A phenylalanine on one of the target's helices presents its ring to the binder, with alanine, tyrosine, leucine and glutamate side chains nearby. The target is the addiction module toxin RelE from Methylocella silvestris, and the binder is a nanobody. All structures and outcomes here are computed, and none has been checked by experiment.

Target sequence: MKAYRTRSFQREAKNDGVSDEDCAEALRRAERGLIDADLGGCLIKQRIPRGNRGAAKGSSAIIFYKREEIAVYLHIFPKSGKANLTRSELEAYRAFAQELEKLTAEKFEELVAKKGWRELQI

Starting nanobody: EVQLQESGGGLVQAGGSLRLSCAASGRTDSIYNMGWFRQAPGKEREFVAEINWELGTTYYADSVKGRFTISRDNAKNTVYLQMNSLKPEDTAVYYCAARLFSRPDKYYWGQGTQVTVSS

Modelled complex:
């Protein structure tokens, strides 16, 4: 599977103290069928615990996800600040997911090369 | 947060052209979409055009399709609206708008620039 992080997600993850390995583990769980929430429209929400369990409150990540094919990390937020997406937020992320579904592998390579997206090693 | 600065408004005769610009500053790496809305006197603010910042996909209101073109320059964090074949009914305050990935259903607004199309 190919996994990517948007430039915006990378900044948010850094601010939340979420490592590349934390993100990789969340996707490995999804590949085993352990999905914390299915949001429809090829979107999932996965919990990202902090690395040391020191906080009772991890983060939640919004991911464009197609099993065994592709994942794109879109947004991450601490659980303490937000329990769930609103309907309008979810609709906006679904619209973005619909555009991602249309992209070729070449376009994802371009986003990595020129737009600051980064591939995530699984 | 993101700050938006419009420019390029003015007075133009019907059938003429005008190009609006909007420069973004602040959290520009978080931009999801940028675009334009307009508000004529006594009317509600209406959507004109929008571009997805990462992917380049464009969207237009039916009233401007074929006459207006939205484009972006990512290196300058700037969005443009090329307005051709202008009509008096295009007279409005034009507002630059941006949405961020963290709140993709919420708009940040510029202060607006007046476009006046005379007959």
């Amino acid at each position: 599977m190919k996994a990517y992080r948007t430039r915006s997600f990378q900044r948010e993850a850094k601010n939340d103290g979420v490592s590349d390995e934390d993100c990789a583990e969340a996707l490995r769980r999804a590949e085993r069928g352990l999905i914390d929430a299915d949001l429809g429209g090829c979107l999932i929400k996965q919990r990202i615990p902090r690395g040391n369990r020191g906080a009772a409150k991890g983060s939640s990540a919004i991911i464009f996800y197609k099993r065994e094919e592709i994942a794109v990390y879109l947004h991450i937020f601490p659980k303490s600040g937000k329990a769930n997406l609103t309907r309008s937020e979810l609709e906006a992320y679904r619209a973005f997911a619909q555009e991602l579904e249309k992209l070729t592998a070449e376009k994802f390579e371009e986003l990595v090369a020129k737009k600051g997206w980064r591939e995530l090693q699984i | 947060e993101v700050q938006l600065q419009e420019s390029g408004g003015g007075l133009v005769q019907a059938g003429g052209s005008l190009r609006l610009s909007c420069a973004a500053s602040g959290r520009t790496d978080s931009i999801y979409n940028m675009g334009w809305f307009r508000q004529a006197p006594g009317k509600e603010r209406e959507f004109v055009a929008e571009i997805n910042w990462e992917l380049g996909t464009t969207y237009y209101a039916d009233s401007v399709k074929g006459r207006f073109t939205i484009s972006r320059d990512n290196a300058k964090n700037t969005v443009y609206l090329q307005m051709n074949s202008l009509k008096p009914e295009d007279t409005a305050v034009y507002y630059c708008a941006a949405r961020l990935f963290s709140r993709p259903d919420k708009y940040y607004w510029g202060q607006g620039t007046q476009v006046t199309v005379s007959s």

Numbering runs sequentially along each chain, without an antibody scheme. That phenylalanine, Phe96, initially touches all three of the nanobody's binding loops (CDR1 to CDR3). Mutations are always in the binder, and each variant is made from and compared with the best design so far, called the template.

## Variant 1

Q: Does the variant with Phe101 to Trp and Ser102 to Arg lose predicted affinity?

A: No, predicted affinity is preserved, and the template stays. In CDR3, Trp101 keeps the phenylalanine's contacts with target Ser8 and Phe96 and adds His75, but lacks its backbone hydrogen bond to target Tyr93. Position 102 only grazes the target either way. A larger ring appears to fit without benefit.

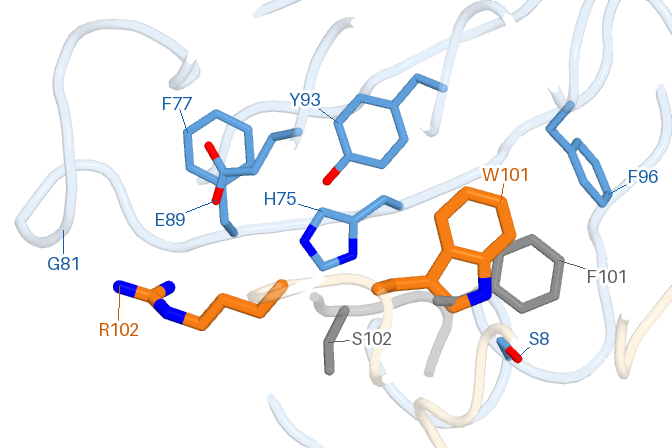
Phe101 to Trp and Ser102 to Arg near target Ser8, His75, Tyr93 and Phe96, with old side chains gray, new ones orange and target residues blue. These views use one predicted model apiece and draw its polar contacts as dashes; the discussion ignores those that don't recur across predictions.

## Variant 2

Q: Do Asp29 to Gly and Phe101 to Leu impair modelled binding?

A: Yes, modelled binding is severely impaired, with no reliable placement of the binder. Glycine cannot make the salt bridge from Asp29 in CDR1 to target Arg11, and leucine removes the ring that meets target Phe96. Either loss could be responsible.

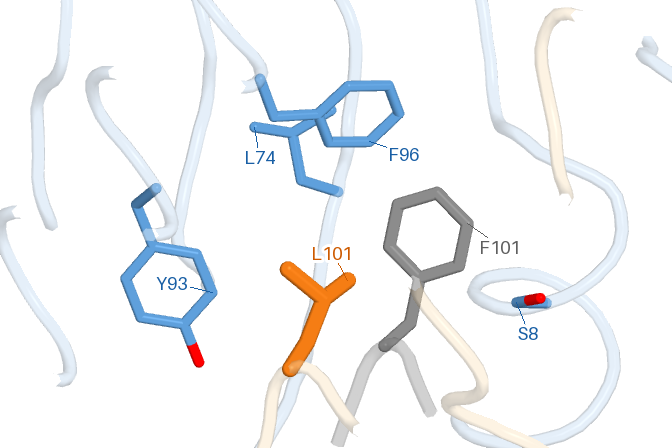
Phe101 to Leu beside target Ser8, Leu74, Tyr93 and Phe96.

## Variant 3

Q: Predict the consequence of Asp29 to Asn and Leu55 to Ile for target engagement.

A: Probably stronger engagement, and this becomes the template. Asn29 trades the salt bridge for hydrogen bonds to target Ser8, Arg11 and Glu12. In CDR2, Ile55 keeps target Phe96, exchanges Leu100 and Leu111 for Glu99, Leu103 and Trp117, and forms a backbone hydrogen bond to Lys107. Its branched shape may suit this largely hydrophobic patch, but the mutations' contributions cannot be separated.

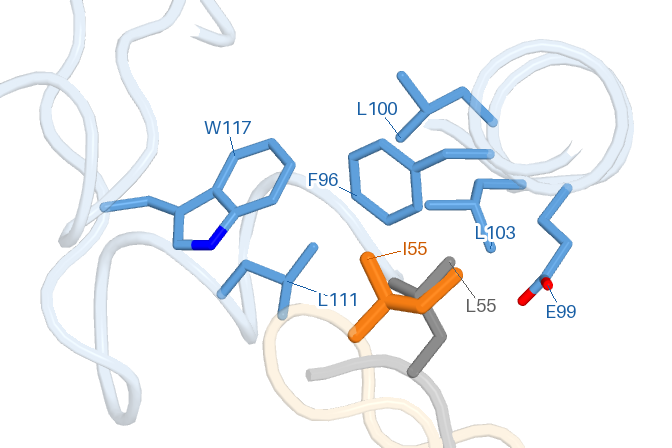
Leu55 to Ile among target Phe96, Leu100, Leu103, Leu111 and Trp117.

## Variant 4

Q: Does the Tyr32 to Leu variant lose predicted affinity?

A: No, it gains predicted affinity and becomes the template. Both side chains lie against target Phe96 from CDR1. Binder Ser30, Tyr59 and Phe101 gain contacts, while Asn29 loses some. The smaller residue may let the loops settle better, though its own contacts do not explain the gain.

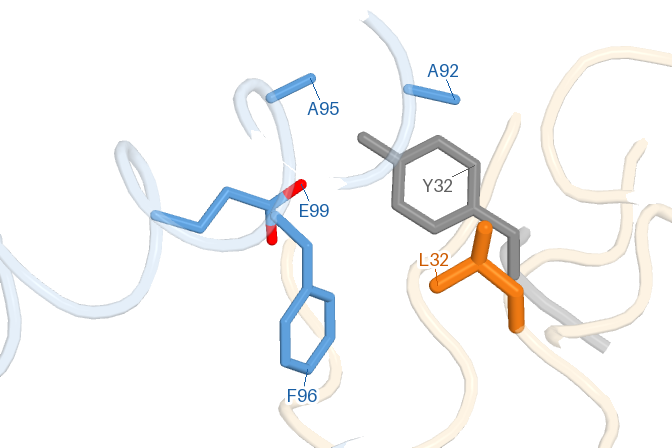
Tyr32 to Leu near target Ala92, Ala95, Phe96 and Glu99.

## Variant 5

Q: Does Asp105 to Leu impair modelled binding?

A: Yes, modelled binding falls sharply. Leucine still touches target Ser88 and Glu89 and removes a like-charge pairing with the latter, but loses the aspartate's hydrogen bond to Ser88. This polar edge of the site seems a poor home for a hydrophobic side chain.

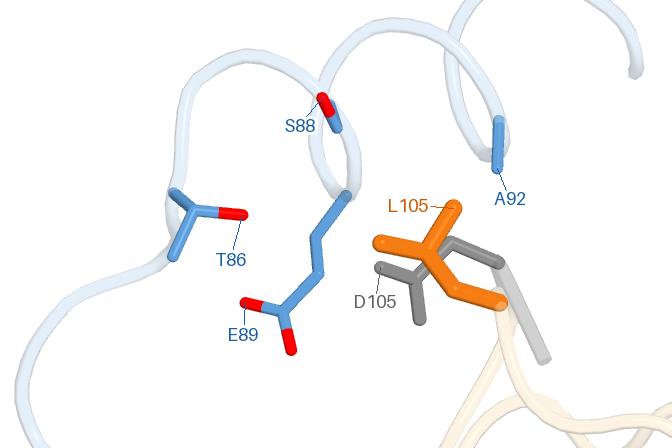
Asp105 to Leu beside target Thr86, Ser88 and Glu89.

## Variant 6

Q: Predict the consequence of Pro104 to Ala for target engagement.

A: Probably weaker engagement. The CDR3 proline rests on target Glu89, Ala92 and Tyr93. Alanine keeps only Ala92, although its backbone gains a hydrogen bond to target Ser88. Proline's ring likely both covers the helix and stiffens the loop.

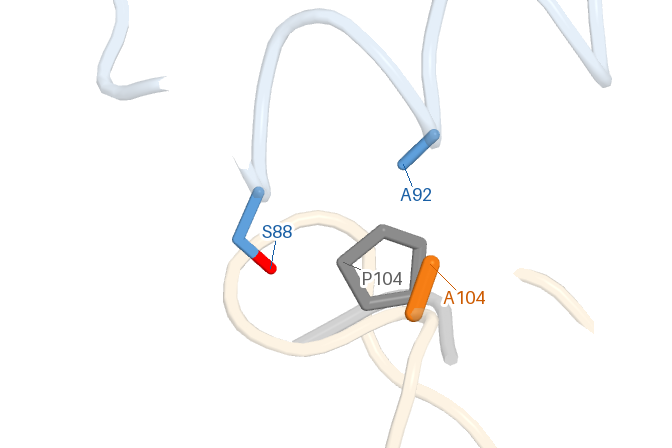
Pro104 to Ala near target Ser88 and Ala92, with the old binder laid onto the new pose.

## Variant 7

Q: Does the variant with Ile55 to Asp and Asp105 to Asn lose predicted affinity?

A: Yes, the predicted loss is large, and no credible complex emerges. Ile55 sits among target Phe96, Leu100 and Leu103, where burying a charge should be costly. That is the likelier cause, but removing the charge at 105 may also contribute.

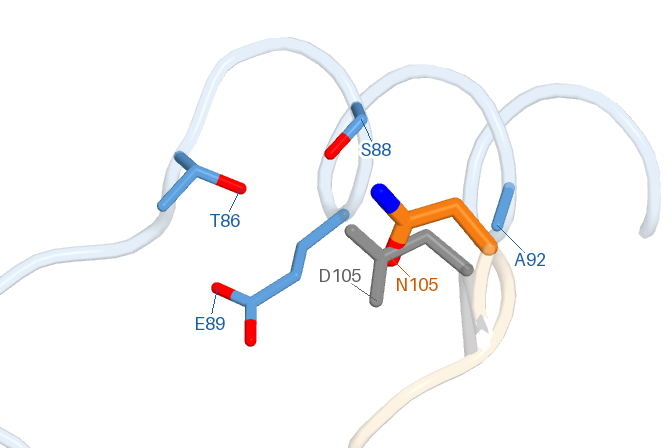
Asp105 to Asn near target Ser88 and Glu89, with the variant laid onto the earlier pose.

## Variant 8

Q: Do Glu54 to Leu and Phe101 to Tyr impair modelled binding?

A: Yes, modelled binding suffers badly, and the binder's position becomes uncertain. Glu54 in CDR2 hydrogen-bonds to target Ser8, Trp117 and the Arg7 backbone, which a leucine side chain cannot do. Tyrosine keeps a ring at 101, so suspicion falls mainly on position 54.

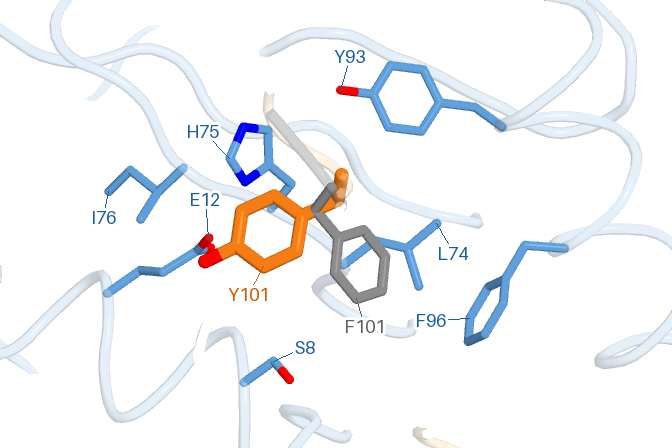
Phe101 to Tyr near target Ser8, His75, Tyr93 and Phe96, with the variant laid onto the earlier pose.

## Variant 9

Q: Predict the consequence of Asn29 to Glu and Glu54 to Arg for target engagement.

A: Probably far weaker engagement, with no dependable pose. Glu29 could in principle pair with target Arg11, which Asn29 touches. Arg54, however, replaces a hydrogen-bond acceptor with a long, positive donor near target Arg7 and Trp117. That mismatch is a plausible but unproven cause.

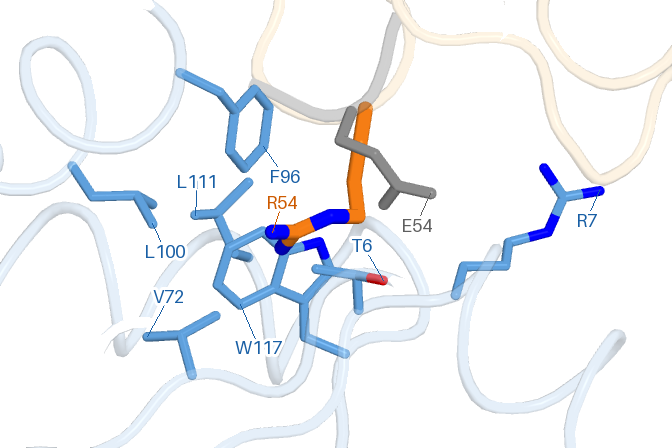
Glu54 to Arg near target Thr6, Arg7 and Trp117, with the variant laid onto the earlier pose.

## Variant 10

Q: Does the Phe101 to Lys variant lose predicted affinity?

A: Yes, much of the predicted affinity is lost. Lysine gains a salt bridge to target Glu12 and hydrogen bonds to Ser8 and the Leu74 backbone, but no longer lies against Tyr93 and Phe96. Polar bonds apparently cannot replace ring packing here.

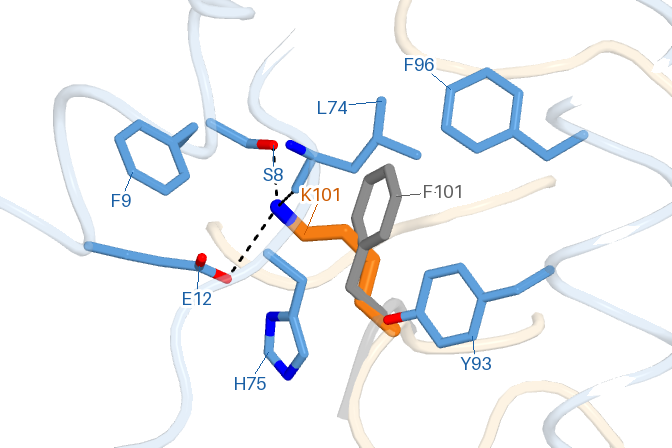
Phe101 to Lys among target Ser8, Glu12, Leu74, Tyr93 and Phe96.

## Variant 11

Q: Does Tyr59 to Glu impair modelled binding?

A: Yes, modelled binding is greatly impaired. Tyr59 in CDR2 leans on target Glu99 and hydrogen-bonds to it, whereas glutamate makes no lasting contact. Losing the ring and bringing two acids together probably both hurt.

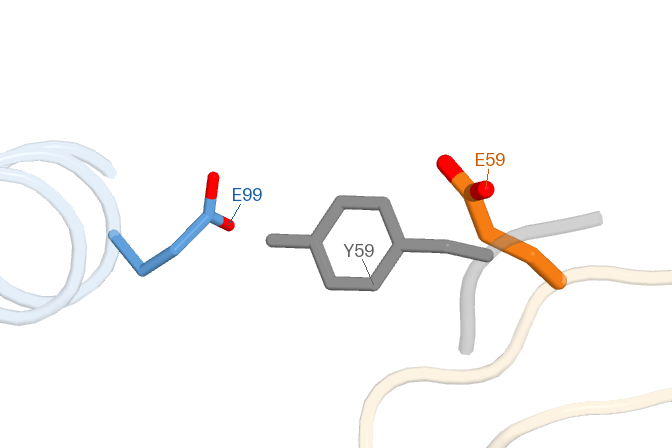
Tyr59 to Glu beside target Glu99.

## Variant 12

Q: Predict the consequence of Asn29 to Asp and Asn52 to Tyr for target engagement.

A: Probably stronger engagement, and this becomes the template. Asp29 restores the salt bridge to target Arg11. In CDR2, Tyr52 gives up the asparagine's hydrogen bond to target Glu99 but offers a broader surface to Glu99 and Phe96. Binder Tyr59 also gains a hydrogen bond to target Lys102. Either mutation could account for the improvement.

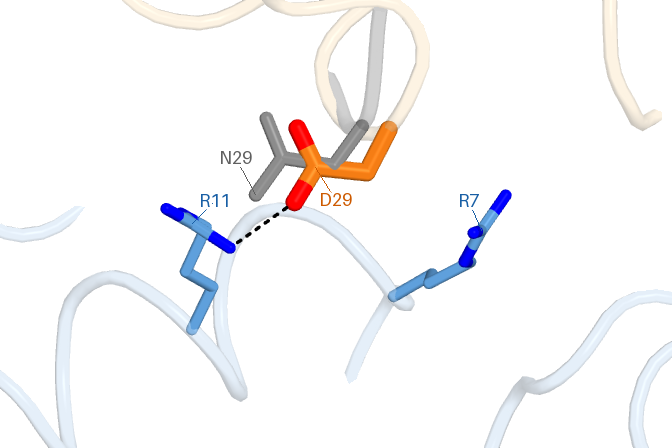
Asn29 to Asp near target Arg7 and Arg11, with the old binder laid onto the new pose.

## Variant 13

Q: Does the variant with Asp29 to Tyr and Ser102 to Lys lose predicted affinity?

A: No, predicted affinity is about the same, so the template stays. Tyr29 still touches target Arg11 and replaces the salt bridge with a hydrogen bond to Glu12. Lys102 makes firmer contact with target His75, and binder Arg27 pairs with target Glu12. These gains may offset the lost bridge.

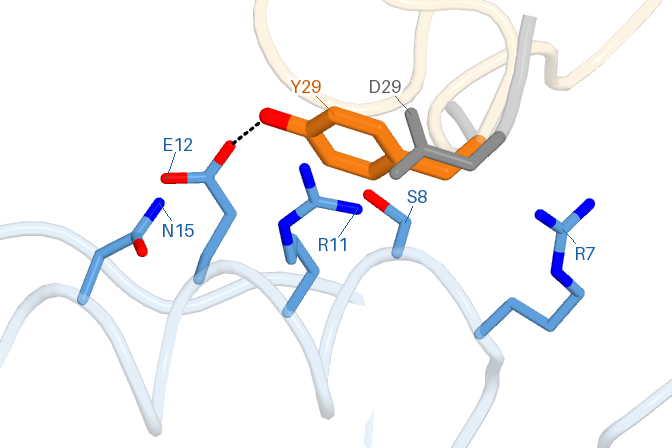
Asp29 to Tyr near target Ser8, Arg11 and Glu12.

## Variant 14

Q: Does Tyr59 to Phe impair modelled binding?

A: No; modelled binding is left intact, and the template is kept. The hydrogen bonds to target Glu99 and Lys102 disappear, while the ring stays against Glu99. Together with variant 11, this suggests that the ring matters more than the hydroxyl.

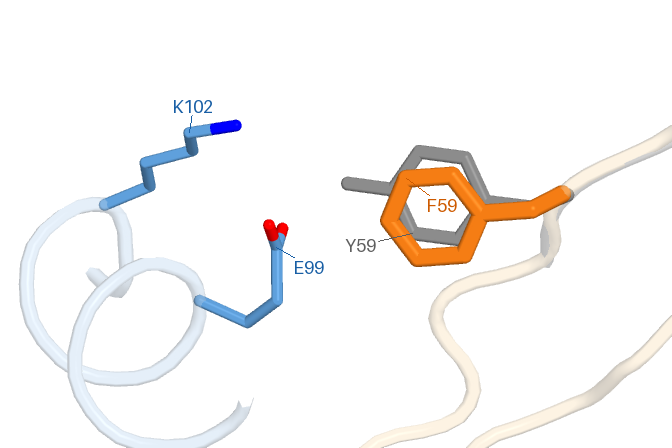
Tyr59 to Phe beside target Glu99 and Lys102.

## Variant 15

Q: Predict the consequence of Leu32 to Tyr and Ile55 to Phe for target engagement.

A: Probably much weaker engagement. Tyr32 still touches target Phe96, and Phe55 keeps the isoleucine's partners while adding target Leu100, so the contacts offer little explanation. Tyr32 reverses an earlier gain, and two extra rings may crowd Phe96.

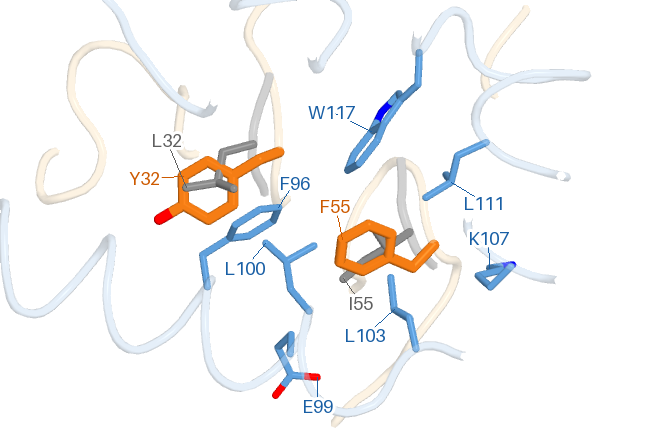
Leu32 to Tyr and Ile55 to Phe around target Phe96, Leu100, Leu103 and Trp117.

## Variant 16

Q: Does the variant with Ile55 to Thr and Arg103 to Asn lose predicted affinity?

A: Yes, predicted affinity drops steeply. Thr55 keeps target Phe96 but loses Leu103, Leu111, Trp117 and the backbone bond to Lys107. Position 103 in CDR3 only brushes target Glu89 either way, so the smaller, more polar threonine is the likelier cause.

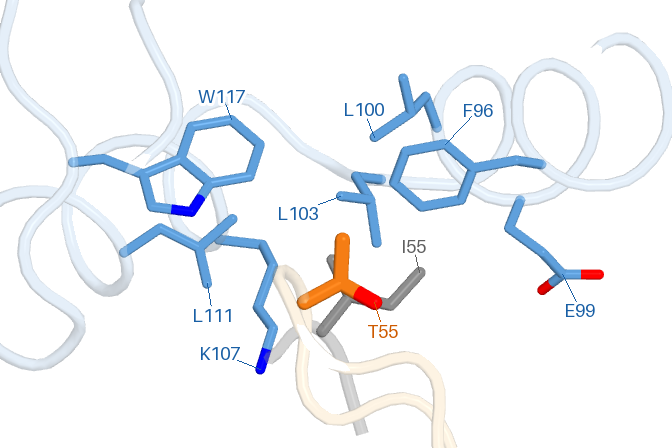
Ile55 to Thr among target Phe96, Leu103, Leu111 and Trp117.

## Variant 17

Q: Do Phe101 to Tyr and Asp105 to Glu impair modelled binding?

A: No; modelled binding is essentially unchanged, and the template stays. Tyr101 keeps the phenylalanine's contacts, which further implicates position 54 in variant 8. Glu105 touches target Ser88 and Glu89 without the aspartate's hydrogen bond, suggesting that polar or acidic character matters more than that bond.

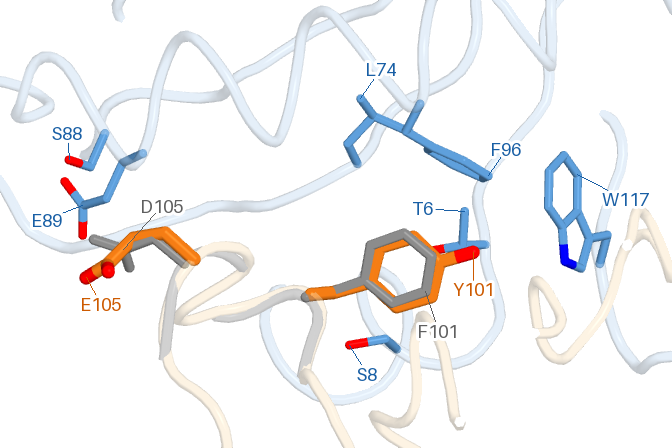
Phe101 to Tyr and Asp105 to Glu near target Ser8, Ser88, Glu89 and Phe96.

## What the target wants

The best design is variant 12, whose confidently modelled interface is predicted to be far better than the starting one. It carries Tyr32 to Leu, Asn52 to Tyr and Leu55 to Ile, with position 29 back at aspartate.

Final nanobody: EVQLQESGGGLVQAGGSLRLSCAASGRTDSILNMGWFRQAPGKEREFVAEIYWEIGTTYYADSVKGRFTISRDNAKNTVYLQMNSLKPEDTAVYYCAARLFSRPDKYYWGQGTQVTVSS

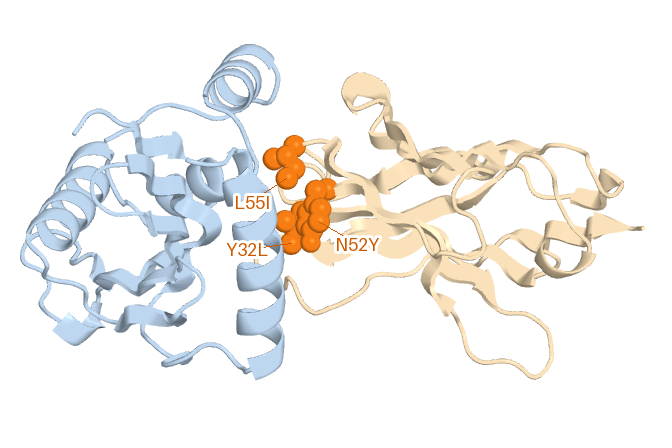
The final complex, with the target pale blue, the binder pale orange and side chains that differ from the start as orange spheres.

The predictions favor surrounding target Phe96 with binder Leu32, Tyr52, Ile55 and an aromatic residue at 101. Position 55 seems to need a medium-sized aliphatic side chain that also reaches target Leu103, Leu111 and Trp117. A ring at 59 suits target Glu99, and Pro104 suits the helix around Ala92.

For polar contacts, the predictions favor keeping binder Glu54 by target Trp117 and an acid at 105 by target Ser88. Binder Asp29 pairs with target Arg11, though asparagine and tyrosine also appear tolerated, and position 102 accepts long basic residues.

The predictions argue against lysine at 101, glutamate at 59, leucine at 105 and alanine at 104. Less certainly, because these came with other mutations, they also disfavor leucine at 101, leucine or arginine at 54, and polar or aromatic residues at 55.